Scientist: The target is a DUF3368 domain-containing protein from Campylobacterales, possibly a single domain of it: MALIISDTTTPIILAKTNHLNLLSNFVETVYIPPAVKRELSQKNDGVKEAIERVGFIKVKEISDQNILDEVTSANLDRGEIEAISLALETGLDLIIDERLGRRYAQSKNINIMGLLGILKINLVNGFISYVELLYMLEEFKEVGFRLNPRLEKSFLDSVVGLK

The starting minibinder has 69 residues: MSLLEMVKDEEAKEKLKKKLKEIFKKITGYKDVRVVVFEDEGIVHIRFKAKNDKGDRLEVMIEIPVPEN

Computed backbone of the complex, before any changes:
Amino acid sequence: MALIISDTTTPIILAKTNHLNLLSNFVETVYIPPAVKRELSQKNDGVKEAIERVGFIKVKEISDQNILDEVTSANLDRGEIEAISLALETGLDLIIDERLGRRYAQSKNINIMGLLGILKINLVNGFISYVELLYMLEEFKEVGFRLNPRLEKSFLDSVVGLK
Amino acid sequence: MSLLEMVKDEEAKEKLKKKLKEIFKKITGYKDVRVVVFEDEGIVHIRFKAKNDKGDRLEVMIEIPVPEN
Repeated sequence: MALIISDTTTPIILAKTNHLNLLSNFVETVYIPPAVKRELSQKNDGVKEAIERVGFIKVKEISDQNILDEVTSANLDRGEIEAISLALETGLDLIIDERLGRRYAQSKNINIMGLLGILKINLVNGFISYVELLYMLEEFKEVGFRLNPRLEKSFLDSVVGLK
Repeated sequence: MSLLEMVKDEEAKEKLKKKLKEIFKKITGYKDVRVVVFEDEGIVHIRFKAKNDKGDRLEVMIEIPVPEN
């Protein structure tokens, strides 16, 4: 099973907090589009090296130019355009957190999730405890994850019954 | 203001984390320190993660049961 990541934010947060394993707990392979790999390569913060070291994160090229042309018209950033195009081409689930990109992907019936969804899947499958989830969420905030307090409360309410 | 009240108020929590970080640096000599604080079911969880210029790492976890009243 595999999924696609649409931006650099999720891999940066997971790499900086040393929690990239949250992805490999439930998928065998994570694909990133070329644009996301290029953005990660231009940062000098060790994240690219951490991502390459784990072995399950791979670059995947878009092969369907018709799909790519259609998505390019959606006025999204390049990483999102490429990731959504890959999701349409492959049928794989997509990690995407930016509001307009999420709306576009949903309009195309792509299954989407965000960083909070990754935490929830790990909790549901027993890879992490509820206290570990709380701890990780706070660690994510320390490295730049921005989370609306109402969304945070709603998320925590949705998972408290699973502990 | 009680510990529980400090952790539940975001502004007070940030001030608490800053003070905890400063104290931890002074006691341990580590300069690169991160502090995480949250409450769950009447327990305040505090974790320090620190490293020095040599790459040595220190992690300390504290759990403080607090009454709600």

Where do they meet?

Colleague: Mainly along a target helix bearing Tyr130, Val131, Leu134 and Tyr135, then the acidic Glu138, Glu139 and Glu142. The binder faces it with its first two strands and second helix. All structures here are computed, and every statement about binding rests on prediction rather than measurement.

Scientist: What does V35Y do in the binder's first strand, where Val35 only grazes target Glu142?

Colleague: It is predicted to weaken binding, so the starting design remains the running best. The candidate cannot be placed reliably; perhaps the large ring does not fit.

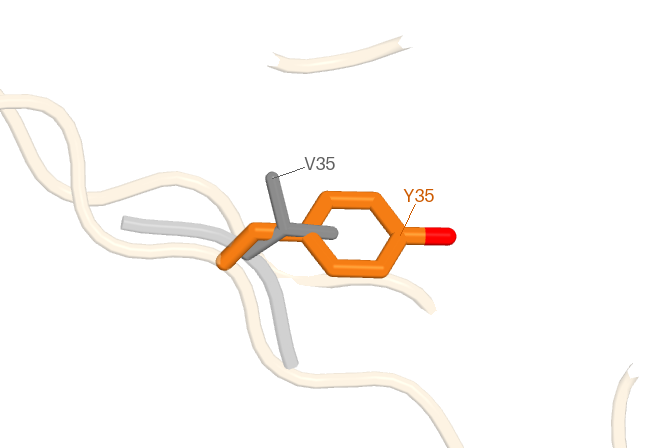
V35Y, with the old side chain gray and the new one orange; target residues, blue in close-ups, are too distant to appear here. Each close-up shows one of several predicted models, with close polar atoms joined by dashes; the discussion ignores those that don't recur across predictions.

Scientist: On that strand, Phe38 lies against target Val131, Leu134, Tyr135 and Glu138. What about F38G?

Colleague: It scores below the start. No dependable binding arrangement emerges, probably because glycine leaves that largely hydrophobic patch uncovered.

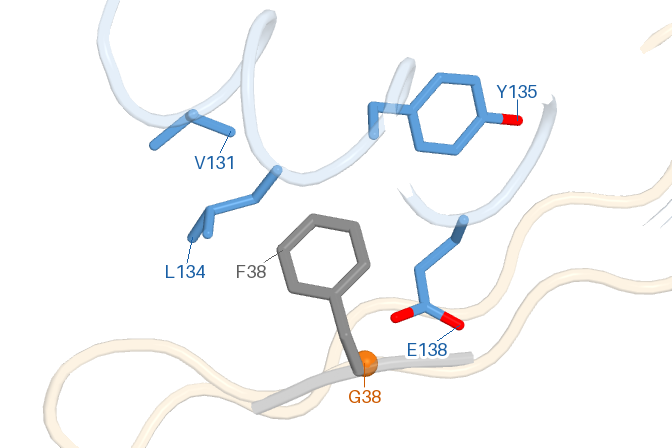
F38G overlaid on the earlier pose, with target Val131, Leu134, Tyr135 and Glu138.

Scientist: Further along, Asp40 touches target Tyr130 and Leu134 and forms a salt bridge with target Lys163. How does D40H fare?

Colleague: It is predicted to bind more tightly and becomes the running best. His40 loses the salt bridge but keeps the other contacts. A mostly neutral ring may suit those aromatic and aliphatic neighbours better than a carboxylate.

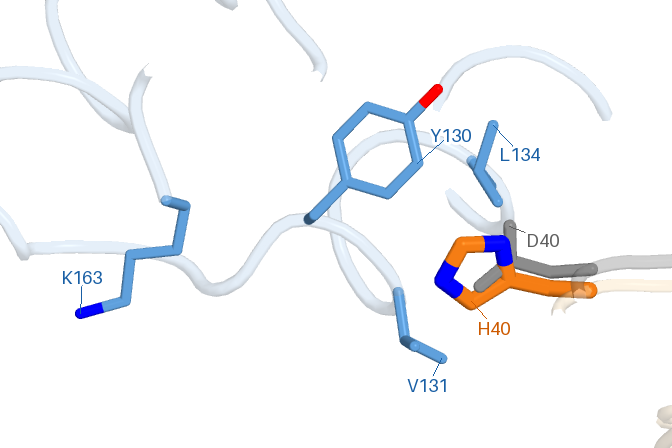
D40H with target Tyr130, Val131, Leu134 and Lys163.

Scientist: And V36L with R47K? First-strand Val36 meets target Tyr135, Glu138 and Glu139, while second-strand Arg47 rests on that same tyrosine.

Colleague: The pair is expected to hurt and is dropped. Both new side chains keep those partners, but binder Arg34 loses a hydrogen bond to the backbone of target Lys16. The fit may shift, though neither swap can be blamed individually.

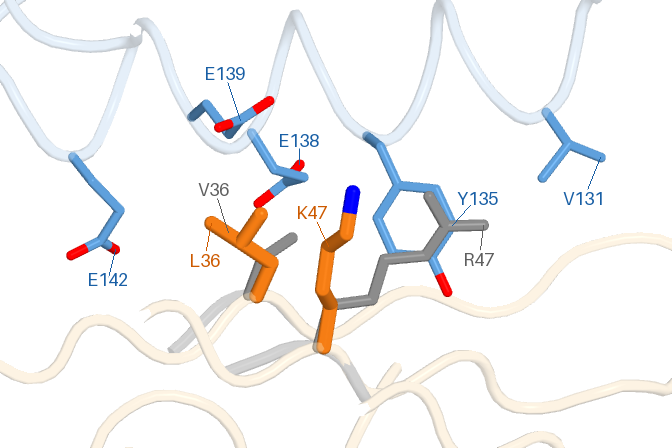
V36L and R47K with target Val131, Tyr135, Glu138, Glu139 and Glu142.

Scientist: Glu59, in the binder's third strand, has no lasting contact with the target. What happens with E59Q?

Colleague: It scores about level with the running best and is not kept. Gln59 makes no persistent contact either, which may be why removing the charge matters little.

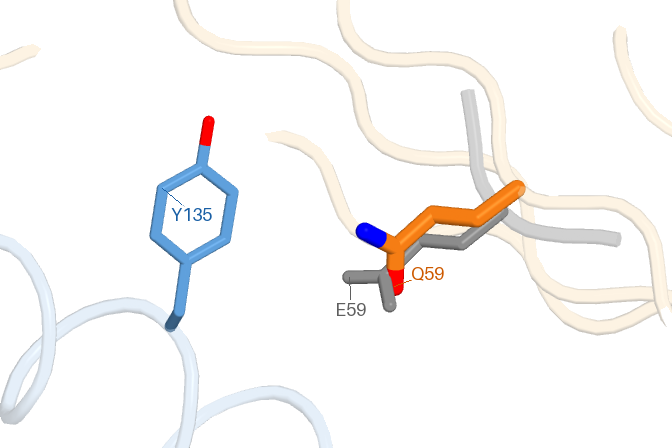
E59Q with target Tyr135.

Scientist: What about V35Y with binder His40 in place, again replacing the valine that brushes target Glu142?

Colleague: This candidate is a poorer predicted binder, and its placement is uncertain. So faint a contact hardly explains that; valine may instead support the binder's own fold.

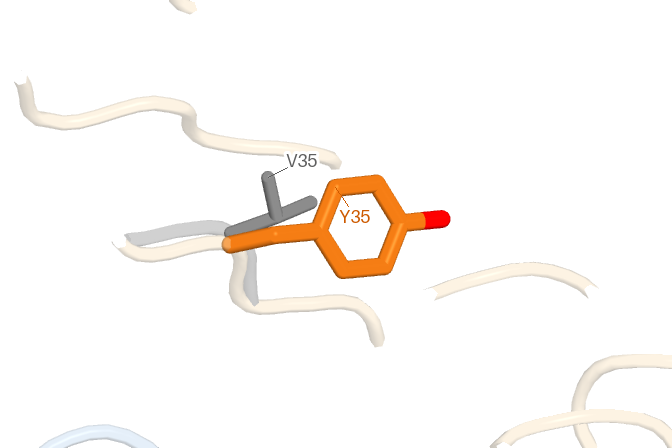
V35Y, with no target residue near enough to draw.

Scientist: How does R47V alter things where the binder's arginine leans on target Tyr135?

Colleague: Predicted binding weakens. Val47 still touches the tyrosine, binder His40 gains contact with target Val131, and binder Lys49 hydrogen-bonds to target Tyr135. These additions apparently cannot make up for losing arginine's long, flat-tipped side chain.

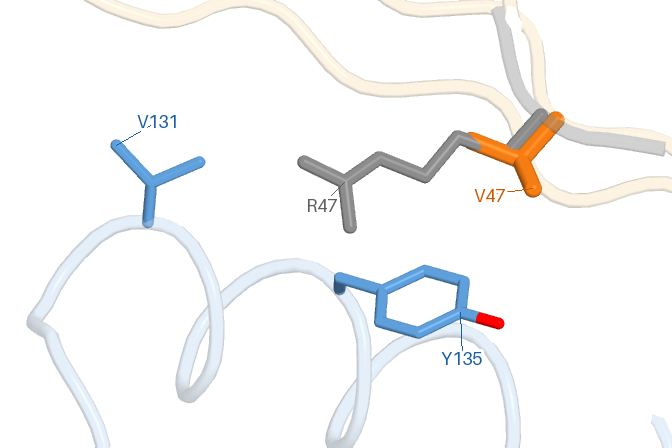
R47V with target Val131 and Tyr135.

Scientist: Binder Phe38 now covers target Leu134, Tyr135 and Glu138. What does F38N give?

Colleague: It scores far below the running best. Its position on the target is unresolved, and small, polar asparagine is probably a poor substitute for a hydrophobic ring.

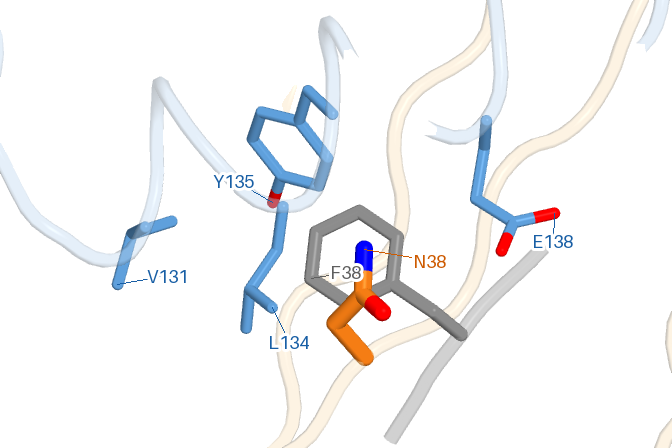
F38N with target Val131, Leu134, Tyr135 and Glu138.

Scientist: And R47Y, putting a ring where arginine meets target Tyr135?

Colleague: That is predicted to bind more weakly, although Tyr47 retains the contact. Simply touching the tyrosine seems insufficient; arginine's shape and its charge near an acidic surface may both count.

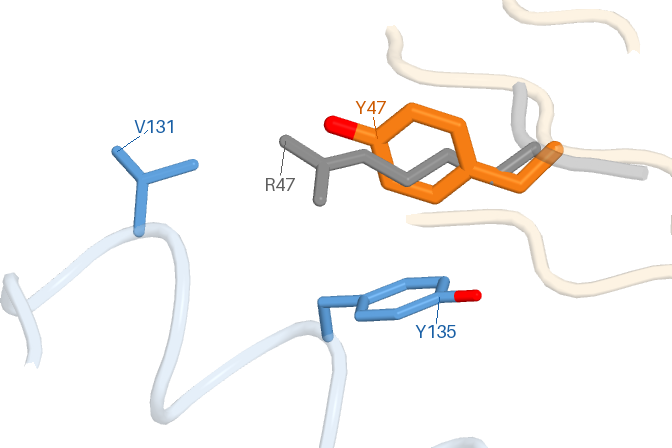
R47Y with target Val131 and Tyr135.

Scientist: In the binder's second helix, Lys17 forms a salt bridge with target Glu142. What follows from K17P?

Colleague: The swap is expected to hurt. Pro17 has no stable target partner, binder Arg34 now touches Glu142, and binder Glu14 no longer sits near that like charge. The lost bridge and proline's tendency to disrupt helices are both plausible causes.

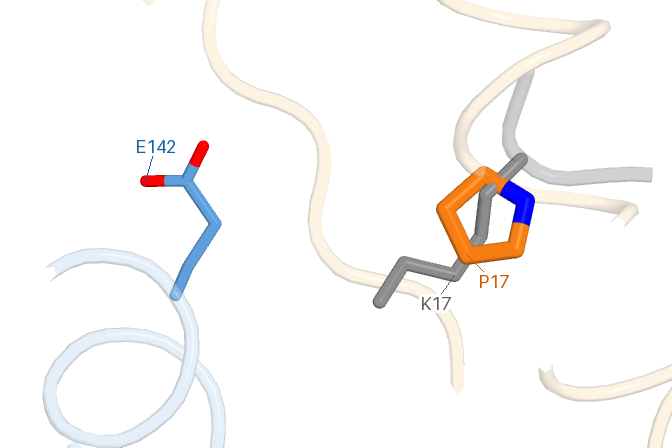
K17P with target Glu142.

Scientist: Third-strand Arg57 just skims target Asn18. What about R57A?

Colleague: Predicted binding is essentially unchanged, so arginine stays. Alanine loses that glancing contact, which presumably contributes little.

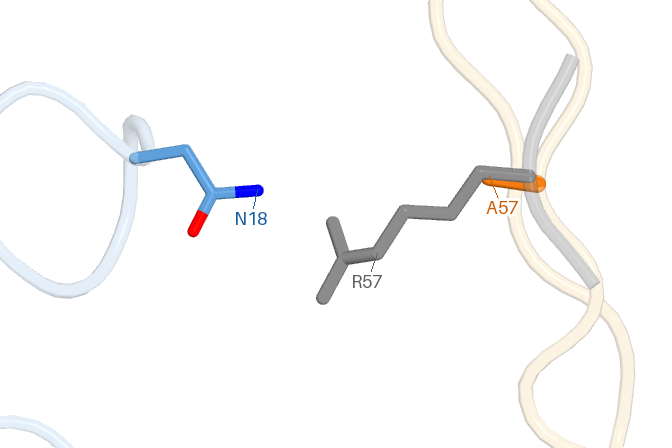
R57A with target Asn18.

Scientist: What does F38Y do, adding a hydroxyl to the binder ring that lies on target Leu134, Tyr135 and Glu138?

Colleague: It gives a far poorer predicted binder, with no trustworthy placement. Being aromatic is apparently not enough here. The hydroxyl may crowd the site or be buried without a hydrogen-bonding partner.

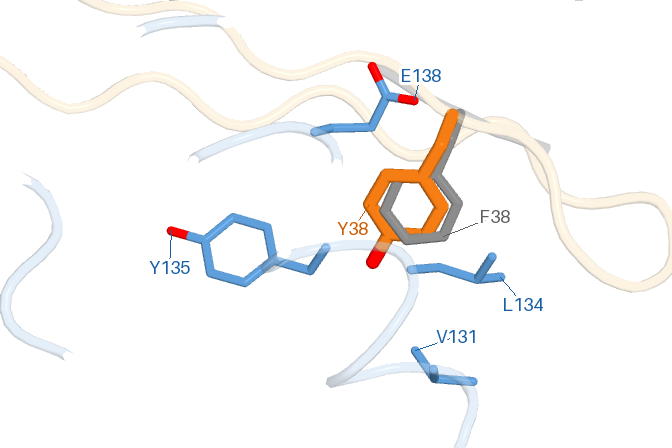
F38Y with target Val131, Leu134, Tyr135 and Glu138.

Scientist: And R34V with M61I? First-strand Arg34 hydrogen-bonds to the backbone of target Lys16 and touches target Val143; third-strand Met61 has no regular target partner.

Colleague: Together they make a better predicted binder, and both join His40 in the running best. Val34 sits against target Glu142, while Ile61 has no consistent contact. Both new residues are beta-branched and may stabilize their strands, but their contributions cannot be separated.

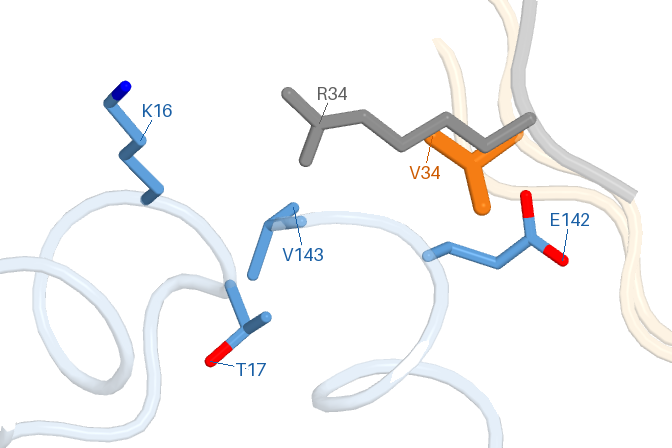
R34V with target Lys16, Thr17, Glu142 and Val143.

Scientist: In that design, binder Phe38 rests on target Leu134 and Tyr135. How does F38Q fare?

Colleague: It is predicted to bind far more weakly, and where it would sit is unclear. Glutamine's flexible, polar side chain probably cannot reproduce the ring's broad nonpolar face.

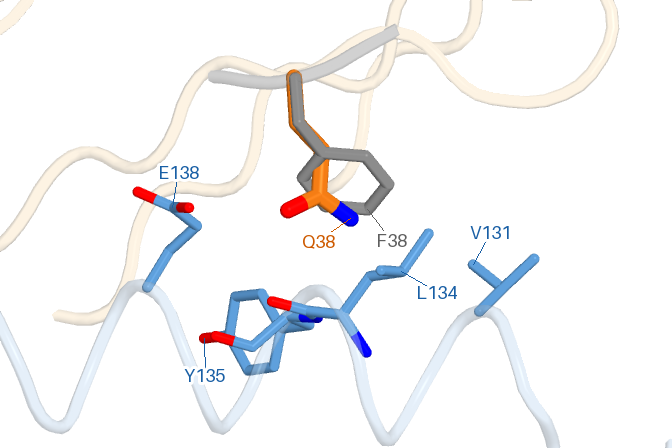
F38Q overlaid on the earlier pose, with target Val131, Leu134, Tyr135 and Glu138.

Scientist: What about E59D, shortening the third-strand glutamate that has no lasting target contact?

Colleague: It scores above the running best and is carried forward. Asp59 has no regular partner either, but contacts shift elsewhere. Binder Phe38 regains target Glu138, and at target Tyr135, binder Ile61 makes contact and Glu63 forms a hydrogen bond, while binder Val36 loses touch. The benefit is probably indirect, perhaps through a small change in how the sheet sits.

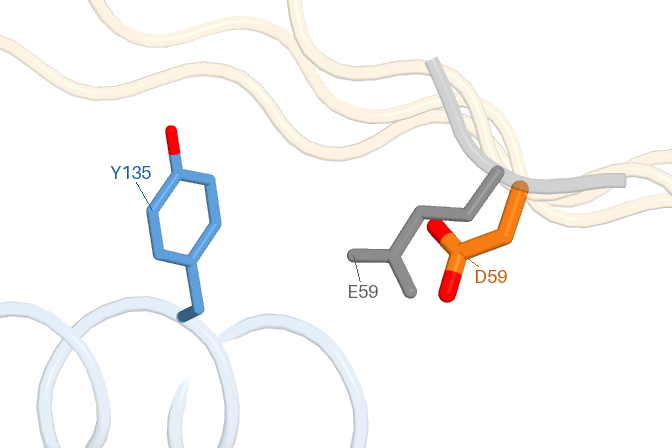
E59D with target Tyr135.

Scientist: Binder His40 lies against target Tyr130 and Leu134, while binder Arg47 meets target Tyr135 and now forms a salt bridge with Glu139. What happens with H40V plus R47I?

Colleague: The pair is expected to hurt greatly, and no reliable complex emerges. Losing the histidine ring, the arginine's salt bridge or both could be responsible; this candidate cannot tell them apart.

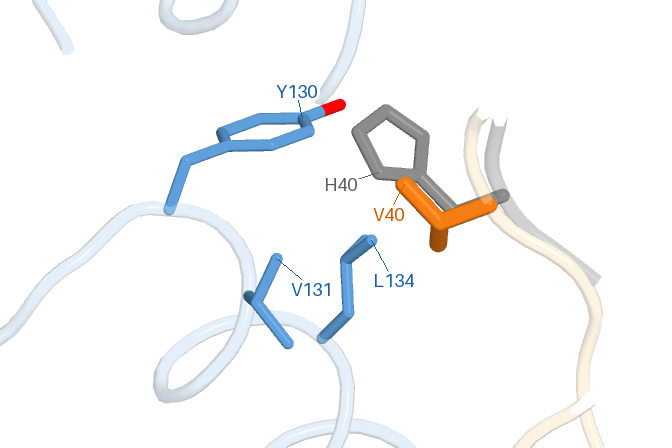
H40V overlaid on the earlier pose, with target Tyr130, Val131 and Leu134.

Scientist: And V37R with F38Q? First-strand Val37 only brushes target Glu138, while its neighbour Phe38 covers target Leu134, Tyr135 and Glu138.

Colleague: That candidate scores far below the running best and has no well-defined position on the target. F38Q alone causes a large predicted loss in the preceding design, so it is the likely cause, and the effect of V37R is unknown.

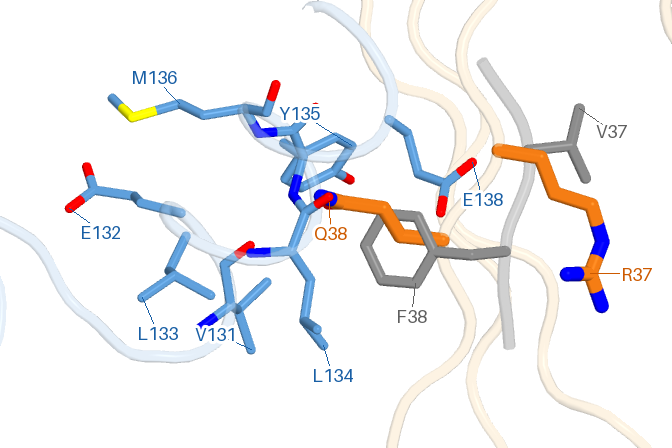
V37R and F38Q overlaid on the earlier pose, with target residues including Val131, Leu134, Tyr135 and Glu138.

Scientist: Which design is best overall?

Colleague: The one carrying R34V, D40H, E59D and M61I. It is a far better predicted binder than the start, and its interface is modelled with confidence: MSLLEMVKDEEAKEKLKKKLKEIFKKITGYKDVVVVVFEHEGIVHIRFKAKNDKGDRLDVIIEIPVPEN

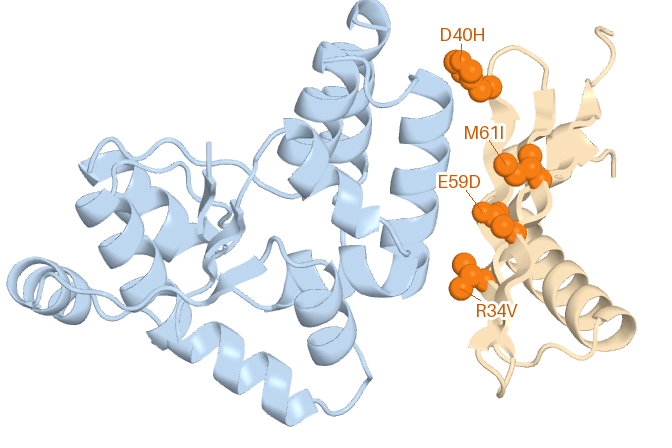
The final complex, with the target pale blue, the binder pale orange and the side chains changed by R34V, D40H, E59D and M61I as orange spheres.

Scientist: So what does this target want from a binder?

Colleague: The predictions favor a sheet that covers the hydrophobic part of the target helix. Binder position 38 needs phenylalanine against target Leu134 and Tyr135, and position 40 does better with histidine than aspartate beside target Tyr130. Binder His45, Arg47, Ile61 and Glu63 surround target Tyr135 with packing and hydrogen bonds.

At the acidic end, the predictions favor positive partners: binder Arg47 and Lys49 for target Glu139, and binder Lys17 for target Glu142. They also favor compact valines at binder positions 34 to 36, although 34 and 36 are changed only in paired swaps, and aspartate at 59, apparently indirectly. They argue against replacing Phe38, even with tyrosine, giving up Arg47, placing a bulky ring at 35, or putting proline at 17.